# A nanobody against an Enterobacterales transporter-associated domain

A glutamate projects from one strand of this site, placing a negative charge right beside a hydrophobic patch of isoleucine and leucine. It belongs to the target, a transporter-associated domain-containing protein from Enterobacterales.

Target sequence: MLEAIAGEFPDEDETPDIIADGDGWLVKGGADLHSLEQALDCQELVSPTADYASLAGMLLSHSGHMPTAGDVVELHNLRFEIIEVSDYRIELVRITKLSDELEV

Starting nanobody: EVQLVESGGGLVKPGGSLRLSCAASGFDVGDSAMFWFRQAPGKEREFVSAITRNGNEFYADSVKGRFTISRDNAKNSLYLQMNSLRAEDTAVYYCVTLMREDDNAHFYWGQGTLVTVSS

Predicted starting complex, target first:
Amino acid sequence: MLEAIAGEFPDEDETPDIIADGDGWLVKGGADLHSLEQALDCQELVSPTADYASLAGMLLSHSGHMPTAGDVVELHNLRFEIIEVSDYRIELVRITKLSDELEV
Amino acid sequence: EVQLVESGGGLVKPGGSLRLSCAASGFDVGDSAMFWFRQAPGKEREFVSAITRNGNEFYADSVKGRFTISRDNAKNSLYLQMNSLRAEDTAVYYCVTLMREDDNAHFYWGQGTLVTVSS
């Protein structure tokens, strides 16, 4: 099904920045916030006044410090769980929506 | 060159157990985040579990309490112990690592091993 889309995807050479995770998403830190909004169907991540355009930039701007693996950041009604951090970069984050389970 | 070779898949009844193995070469499994992903027929690939360089473990909600990720740095291998298997666990399971090359991080994927859970 997805293989009908040109260029797609189960190519060994290119890994998408955003990978669906059944109940959430795995997202590279360098992922573009516009693309992330499209994937998550939300509109809170992009800010015209912000000095960041990537997920990592947003999380660093929010936290003020480089996080460690296992840290959780909650903002914009999303839960960001830090999976991998290199020397100076957030590499991979797992994202879930906060309100979908709790609303009655 | 980075290579990941999965094994241990097979046919198992619901409630059963399997242990998947992934032999890695071209890098040390202790120096990279390691992952298991899976892809059921007709569905997108999804995250199953991860173990970071520091040993932190992560699990998808659908497998928490049933699956356990581990690695053996001396054998340069990654494992997934799968217990209490269900029909929805049927998928090709992939061993994966994330490695940074210059300005970009790339996932490297194994060829996968098939797990079928069926009565």

Nothing was measured in a lab: every structure and outcome here was computed. Numbering is sequential along each chain, without an antibody scheme, and all mutations are in the binder.

In the starting model, that glutamate, target E84, formed a salt bridge with binder R53. Binder F35 and L98 rested on target L92, binder F58 covered target I83, and binder F107 reached target T15, I19, K28 and L92.

## CDR3 and CDR2 along the target's strands

In terms of predicted binding, R to W at position 100 was a step backward from the starting design. Binder R100, in CDR3, had made a salt bridge with target E91 while lying against the like-charged target R89. The variant could not be placed reliably, so the contacts did not reveal the cause.

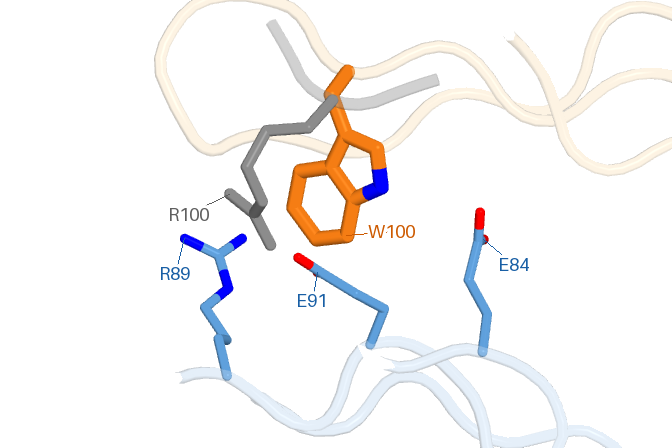
R to W at position 100, with the old side chain gray, the new one orange, and target E84, R89 and E91 blue. The close-ups each come from a single predicted structure, whose polar contacts are dashed; the discussion ignores those that don't recur across predictions.

With A to F at position 50 and N to P at position 56, predicted affinity went down. In CDR2, A50 had grazed target I83, and N56 had hydrogen-bonded to the backbone of target A69. No dependable pose emerged. The ring may have crowded the interface, or proline may have strained the loop.

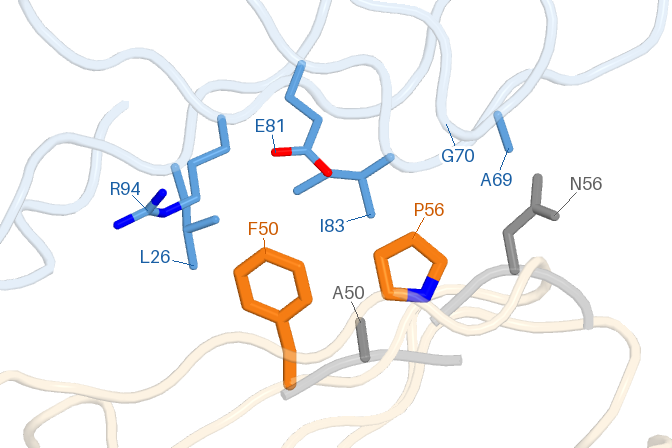
A to F at position 50 and N to P at position 56, near target A69, G70 and I83.

Binding-wise, the design with F to H at position 58 was predicted to be impaired. Binder F58 had lain across target G70, E81 and I83. The new pose was uncertain, but a smaller, more polar ring would plausibly cover that surface less well.

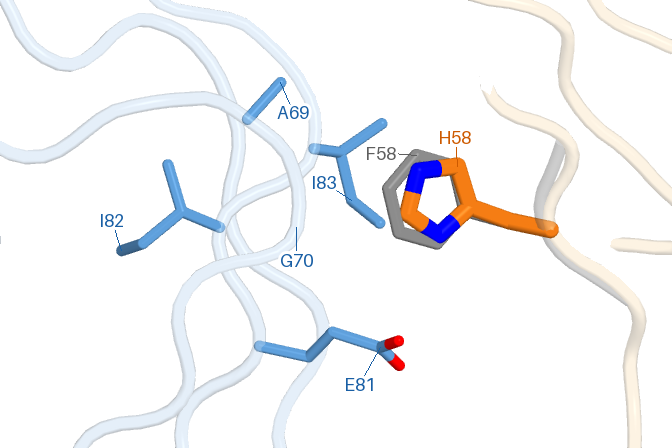
F to H at position 58, laid onto the earlier pose, with target G70, E81 and I83.

R to N at position 53, together with R to Y at position 100, was predicted to reduce affinity. The arginines had paired with target E84 and E91, respectively, and neutral replacements cannot form salt bridges. With both changed and no trustworthy pose, neither mutation could be singled out.

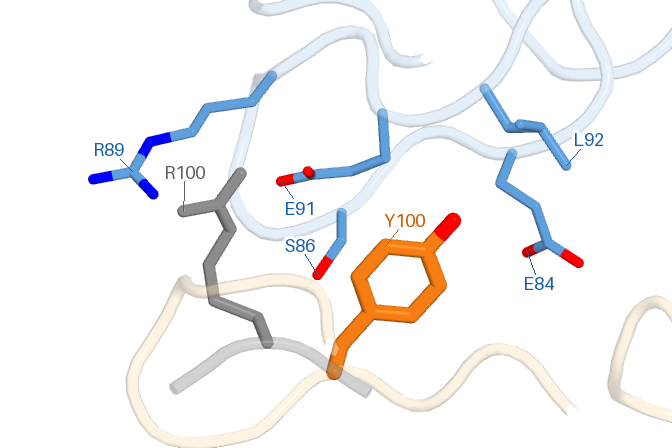
R to Y at position 100, near target E84, R89 and E91.

The design with A to I at position 50 was modelled as a weaker binder than the start. Alanine's light touch on target I83 gave way to an unresolved interface. Both designs that enlarged this residue had fared worse, suggesting little spare room.

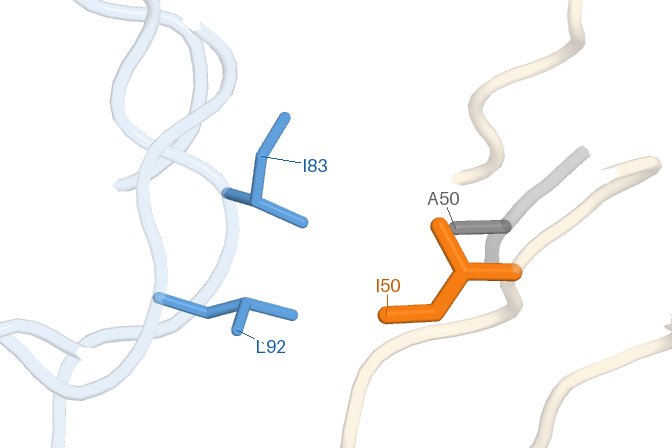
A to I at position 50, beside target I83 and L92.

For computed binding, L to M at position 98 was a step backward. This CDR3 leucine had sat against target L92, and the variant found no convincing pose. Methionine is also hydrophobic, so leucine's branched, less flexible shape may have mattered.

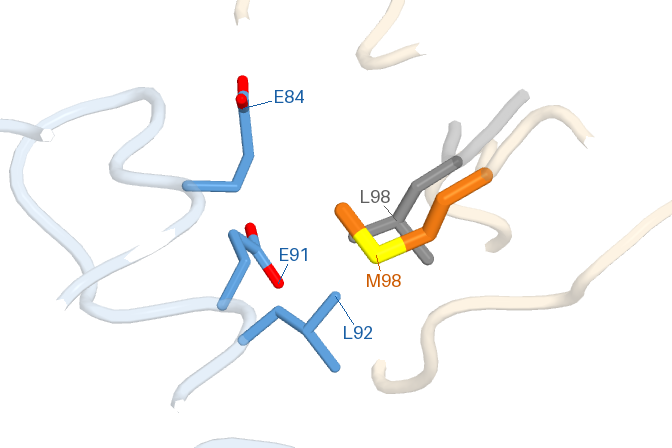
L to M at position 98, with target E84, E91 and L92.

Predicted affinity for A to E at position 105 fell. Binder A105, in CDR3, had a backbone hydrogen bond to target K28. Glutamate might pair with that lysine, but target E91 was also nearby and could have repelled it. Without a reliable pose, that remained a guess.

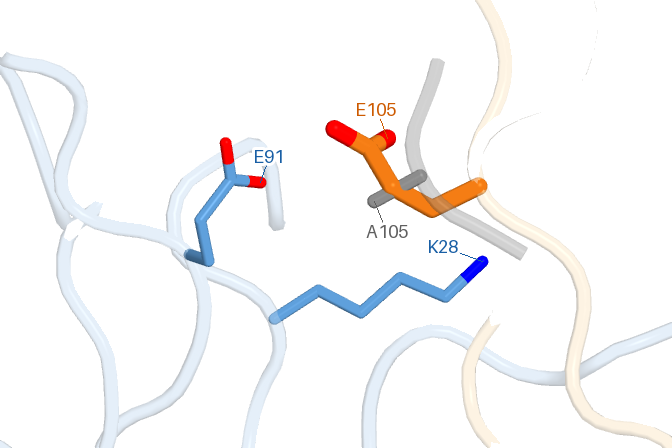
A to E at position 105, near target K28 and E91.

## The target's A69–G70 loop and the K28 side

With N to V at position 56, modelled binding was greatly improved over the start. Asparagine's hydrogen bond to the backbone of target A69 was replaced by valine packing against target G70. Glycine leaves its backbone exposed, a surface that may suit a compact nonpolar neighbour. Elsewhere, binder A33 gained a backbone hydrogen bond to target E84, and binder F35 reached target I83, suggesting a closer overall fit. This became the best design so far, and V56 was carried forward.

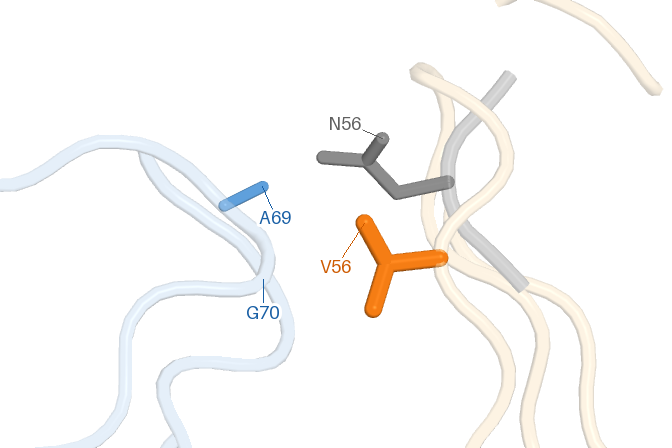
N to V at position 56, beside target A69 and G70.

A to L at position 105 with H to D at position 106 was predicted to enhance affinity over the V56 design. Binder L105 kept the backbone hydrogen bond to target K28 and added packing against target K28 and E91, whose side chains have aliphatic stems that can accommodate leucine. Position 106 exchanged contact with target E12 for a hydrogen bond to target T15, while binder A33 lost its packing against target E84. Neither mutation was tested alone, and both joined V56 in the best design so far.

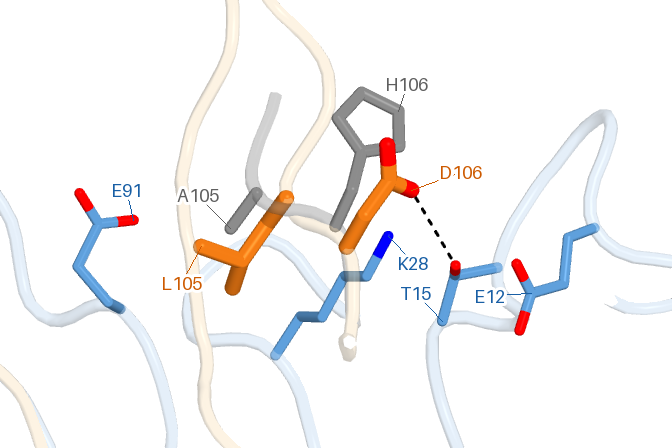
A to L at position 105 and H to D at position 106, with target E12, T15, K28 and E91.

## The hydrophobic surface around target L92

The design with S to N at position 32 and F to V at position 35 was a weaker predicted binder than the best design so far. In CDR1, position 32 only brushed target E84 before and after. Binder F35 had spanned target I83 and L92, whereas valine held no lasting contact, and binder D106 lost its hydrogen bond to target T15. The missing ring was the likelier cause, though it was not isolated.

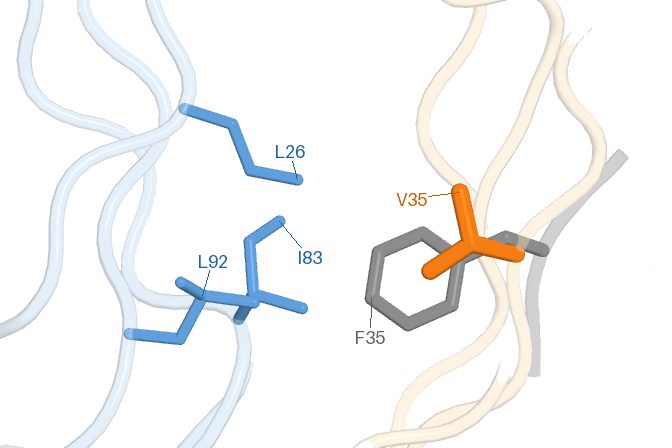
F to V at position 35, with target L26, I83 and L92.

In terms of predicted binding, F to L at position 35 with F to Q at position 107 was a large step backward. Leucine, though hydrophobic, did not keep the ring's contacts with target I83 and L92. Binder F107 had nestled among target T15, I19, L26 and L92, but glutamine merely skimmed T15 and I19. Binder L105 also let go of target K28. Removing both rings probably left this largely nonpolar surface poorly covered.

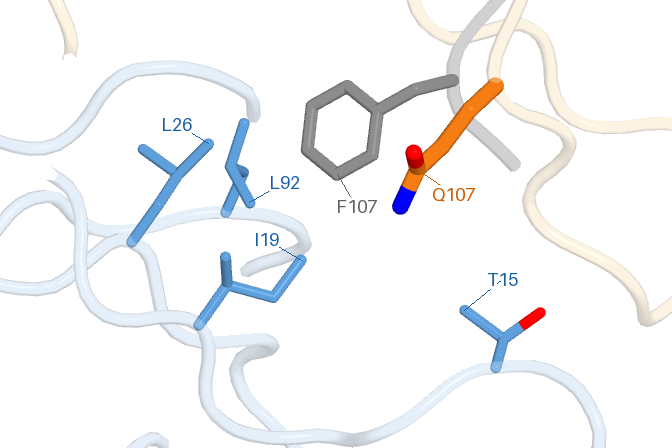
F to Q at position 107, among target T15, I19, L26 and L92.

For F to S at position 35 with L to S at position 105, predicted affinity dropped sharply. Binder S35 lost touch with target I83 and L92, while binder S105 kept the backbone hydrogen bond to target K28 but none of leucine's packing. The nanobody shifted, and its R53 lost the salt bridge to target E84. New packing by binder A33 and L98 apparently could not make up for the losses.

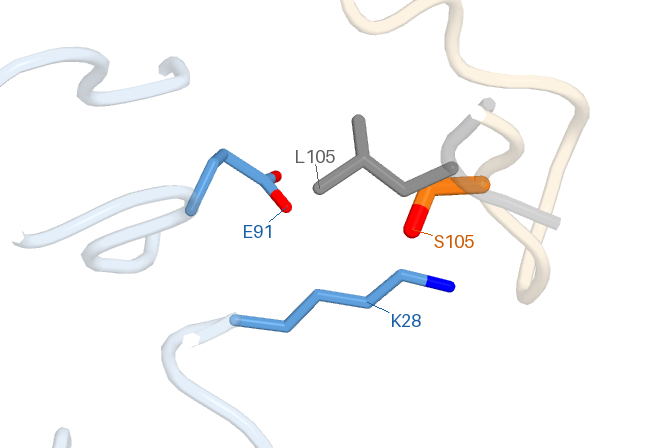
L to S at position 105, near target K28 and E91.

R to W at position 100 with F to Y at position 107 was predicted to roughly preserve affinity. Tryptophan gave up the salt bridge to target E91, avoided the like charge of target R89 and leaned on target E84. Tyrosine kept target T15, L26 and L92 and traded target I19 for F9, while binder L105 moved its packing from target K28 and E91 to L92. Tryptophan alone had hurt the starting design, so the accumulated mutations or the tyrosine may have cushioned it. Neither mutation was kept.

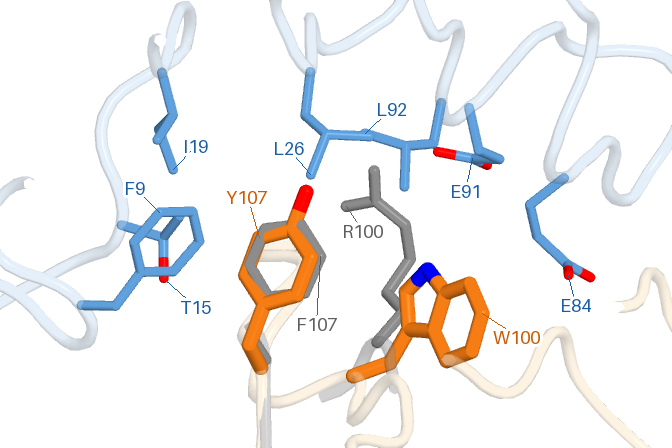
R to W at position 100 and F to Y at position 107, with target F9, T15, L26, E84 and L92.

## Around target I83, E84 and E91

With F to D at position 35 and V to L at position 56, computed binding was severely impaired. The original side chains had covered target I83 and L92, and target G70, respectively, and the variant had no credible pose. Burying a carboxylate against hydrophobic residues is usually costly, although the longer leucine may have contributed.

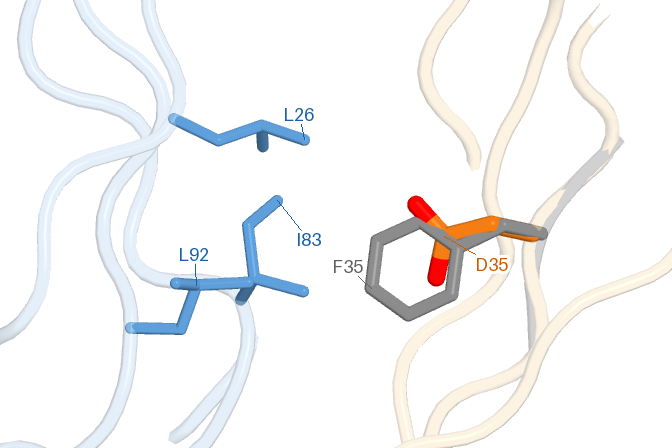
F to D at position 35, laid onto the earlier pose, with target L26, I83 and L92.

T to K at position 52 with R to K at position 53 was predicted to reduce affinity greatly. Binder T52 had fitted against target A69 and I83, and binder R53 had paired with target E84. The new arrangement was uncertain. Lysine may have been too long for threonine's place, or unable to reproduce arginine's geometry despite sharing its charge.

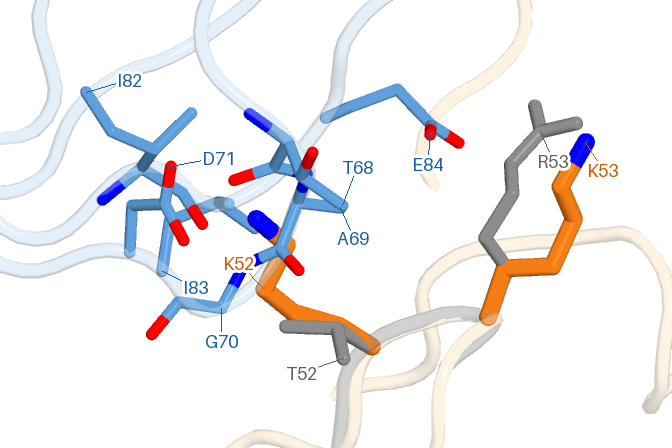
T to K at position 52 and R to K at position 53, laid onto the earlier pose, with target A69, I83 and E84.

The design with A to M at position 33 was modelled as a far weaker binder. This CDR1 alanine had sat close enough for a backbone hydrogen bond to target E84. The variant could not be positioned with confidence, but a long side chain plausibly blocked that approach.

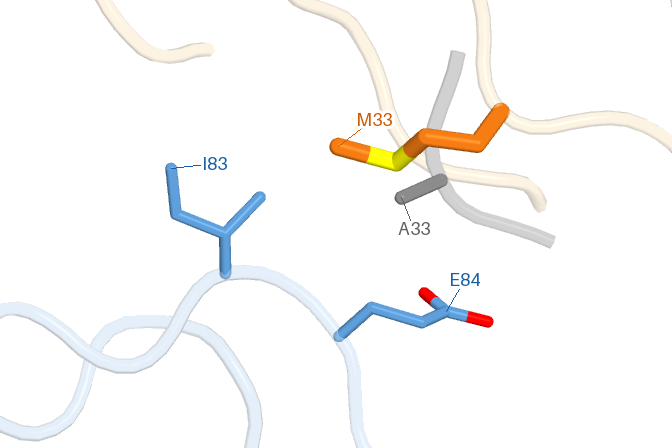
A to M at position 33, beside target I83 and E84.

For predicted binding, R to L at position 100 was neither a clear gain nor a clear loss. Leucine replaced the salt bridge to target E91 with packing and removed the like charge near target R89. Binder A33 and L105 lost their backbone hydrogen bonds, and L105 traded target E91 for L92. The salt bridge seemed dispensable in this background, but the mutation was not carried forward.

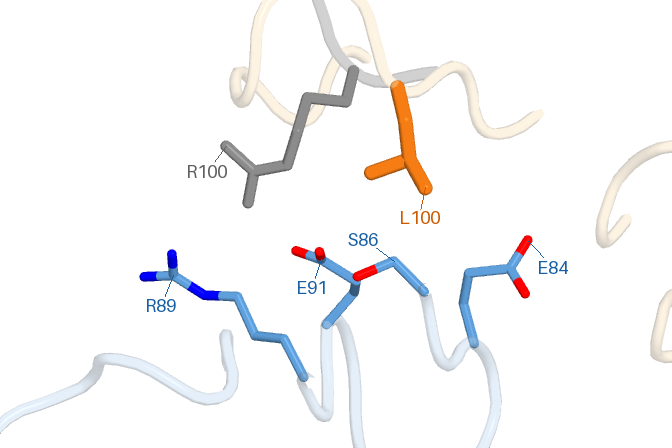
R to L at position 100, near target E84, R89 and E91.

## The interface as a whole

The best design overall carried N to V at position 56, A to L at position 105 and H to D at position 106. It was predicted to bind far better than the start, with a confidently modelled interface.

Final sequence: EVQLVESGGGLVKPGGSLRLSCAASGFDVGDSAMFWFRQAPGKEREFVSAITRNGVEFYADSVKGRFTISRDNAKNSLYLQMNSLRAEDTAVYYCVTLMREDDNLDFYWGQGTLVTVSS

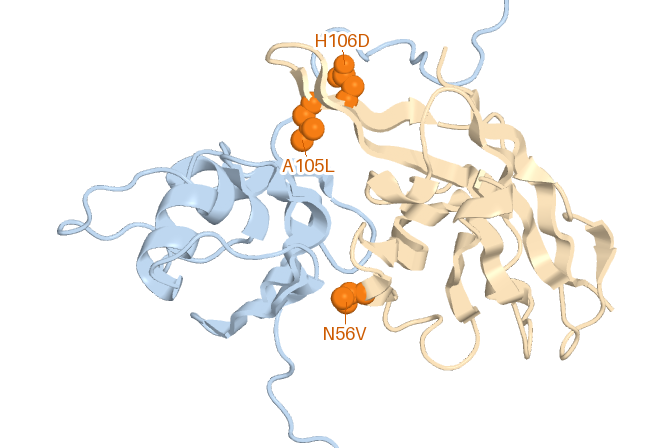
The final complex, with the target pale blue, the binder pale orange and the side chains that differ from the start as orange spheres.

The predictions favored aromatic cover for the target's hydrophobic strands: binder F35 over target I83 and L92, binder F58 over target G70 and I83, and binder F107, or possibly tyrosine, over target L26 and L92. Binder L98 was preferred to methionine beside them. Around that core, they favored valine at position 56, the L105 and D106 pair facing target K28 and T15, and retaining binder T52 with R53 by target I83 and E84. Position 100 accepted arginine or leucine once the other mutations were in place.

They disfavored larger side chains at binder positions 33 and 50, histidine at 58 and glutamate at 105. Every design that replaced F35 also fared worse, though each carried a second mutation. In these models, the target was best matched by rings on its nonpolar patch, compact hydrophobic residues at the rim, and alanines where the chains came close.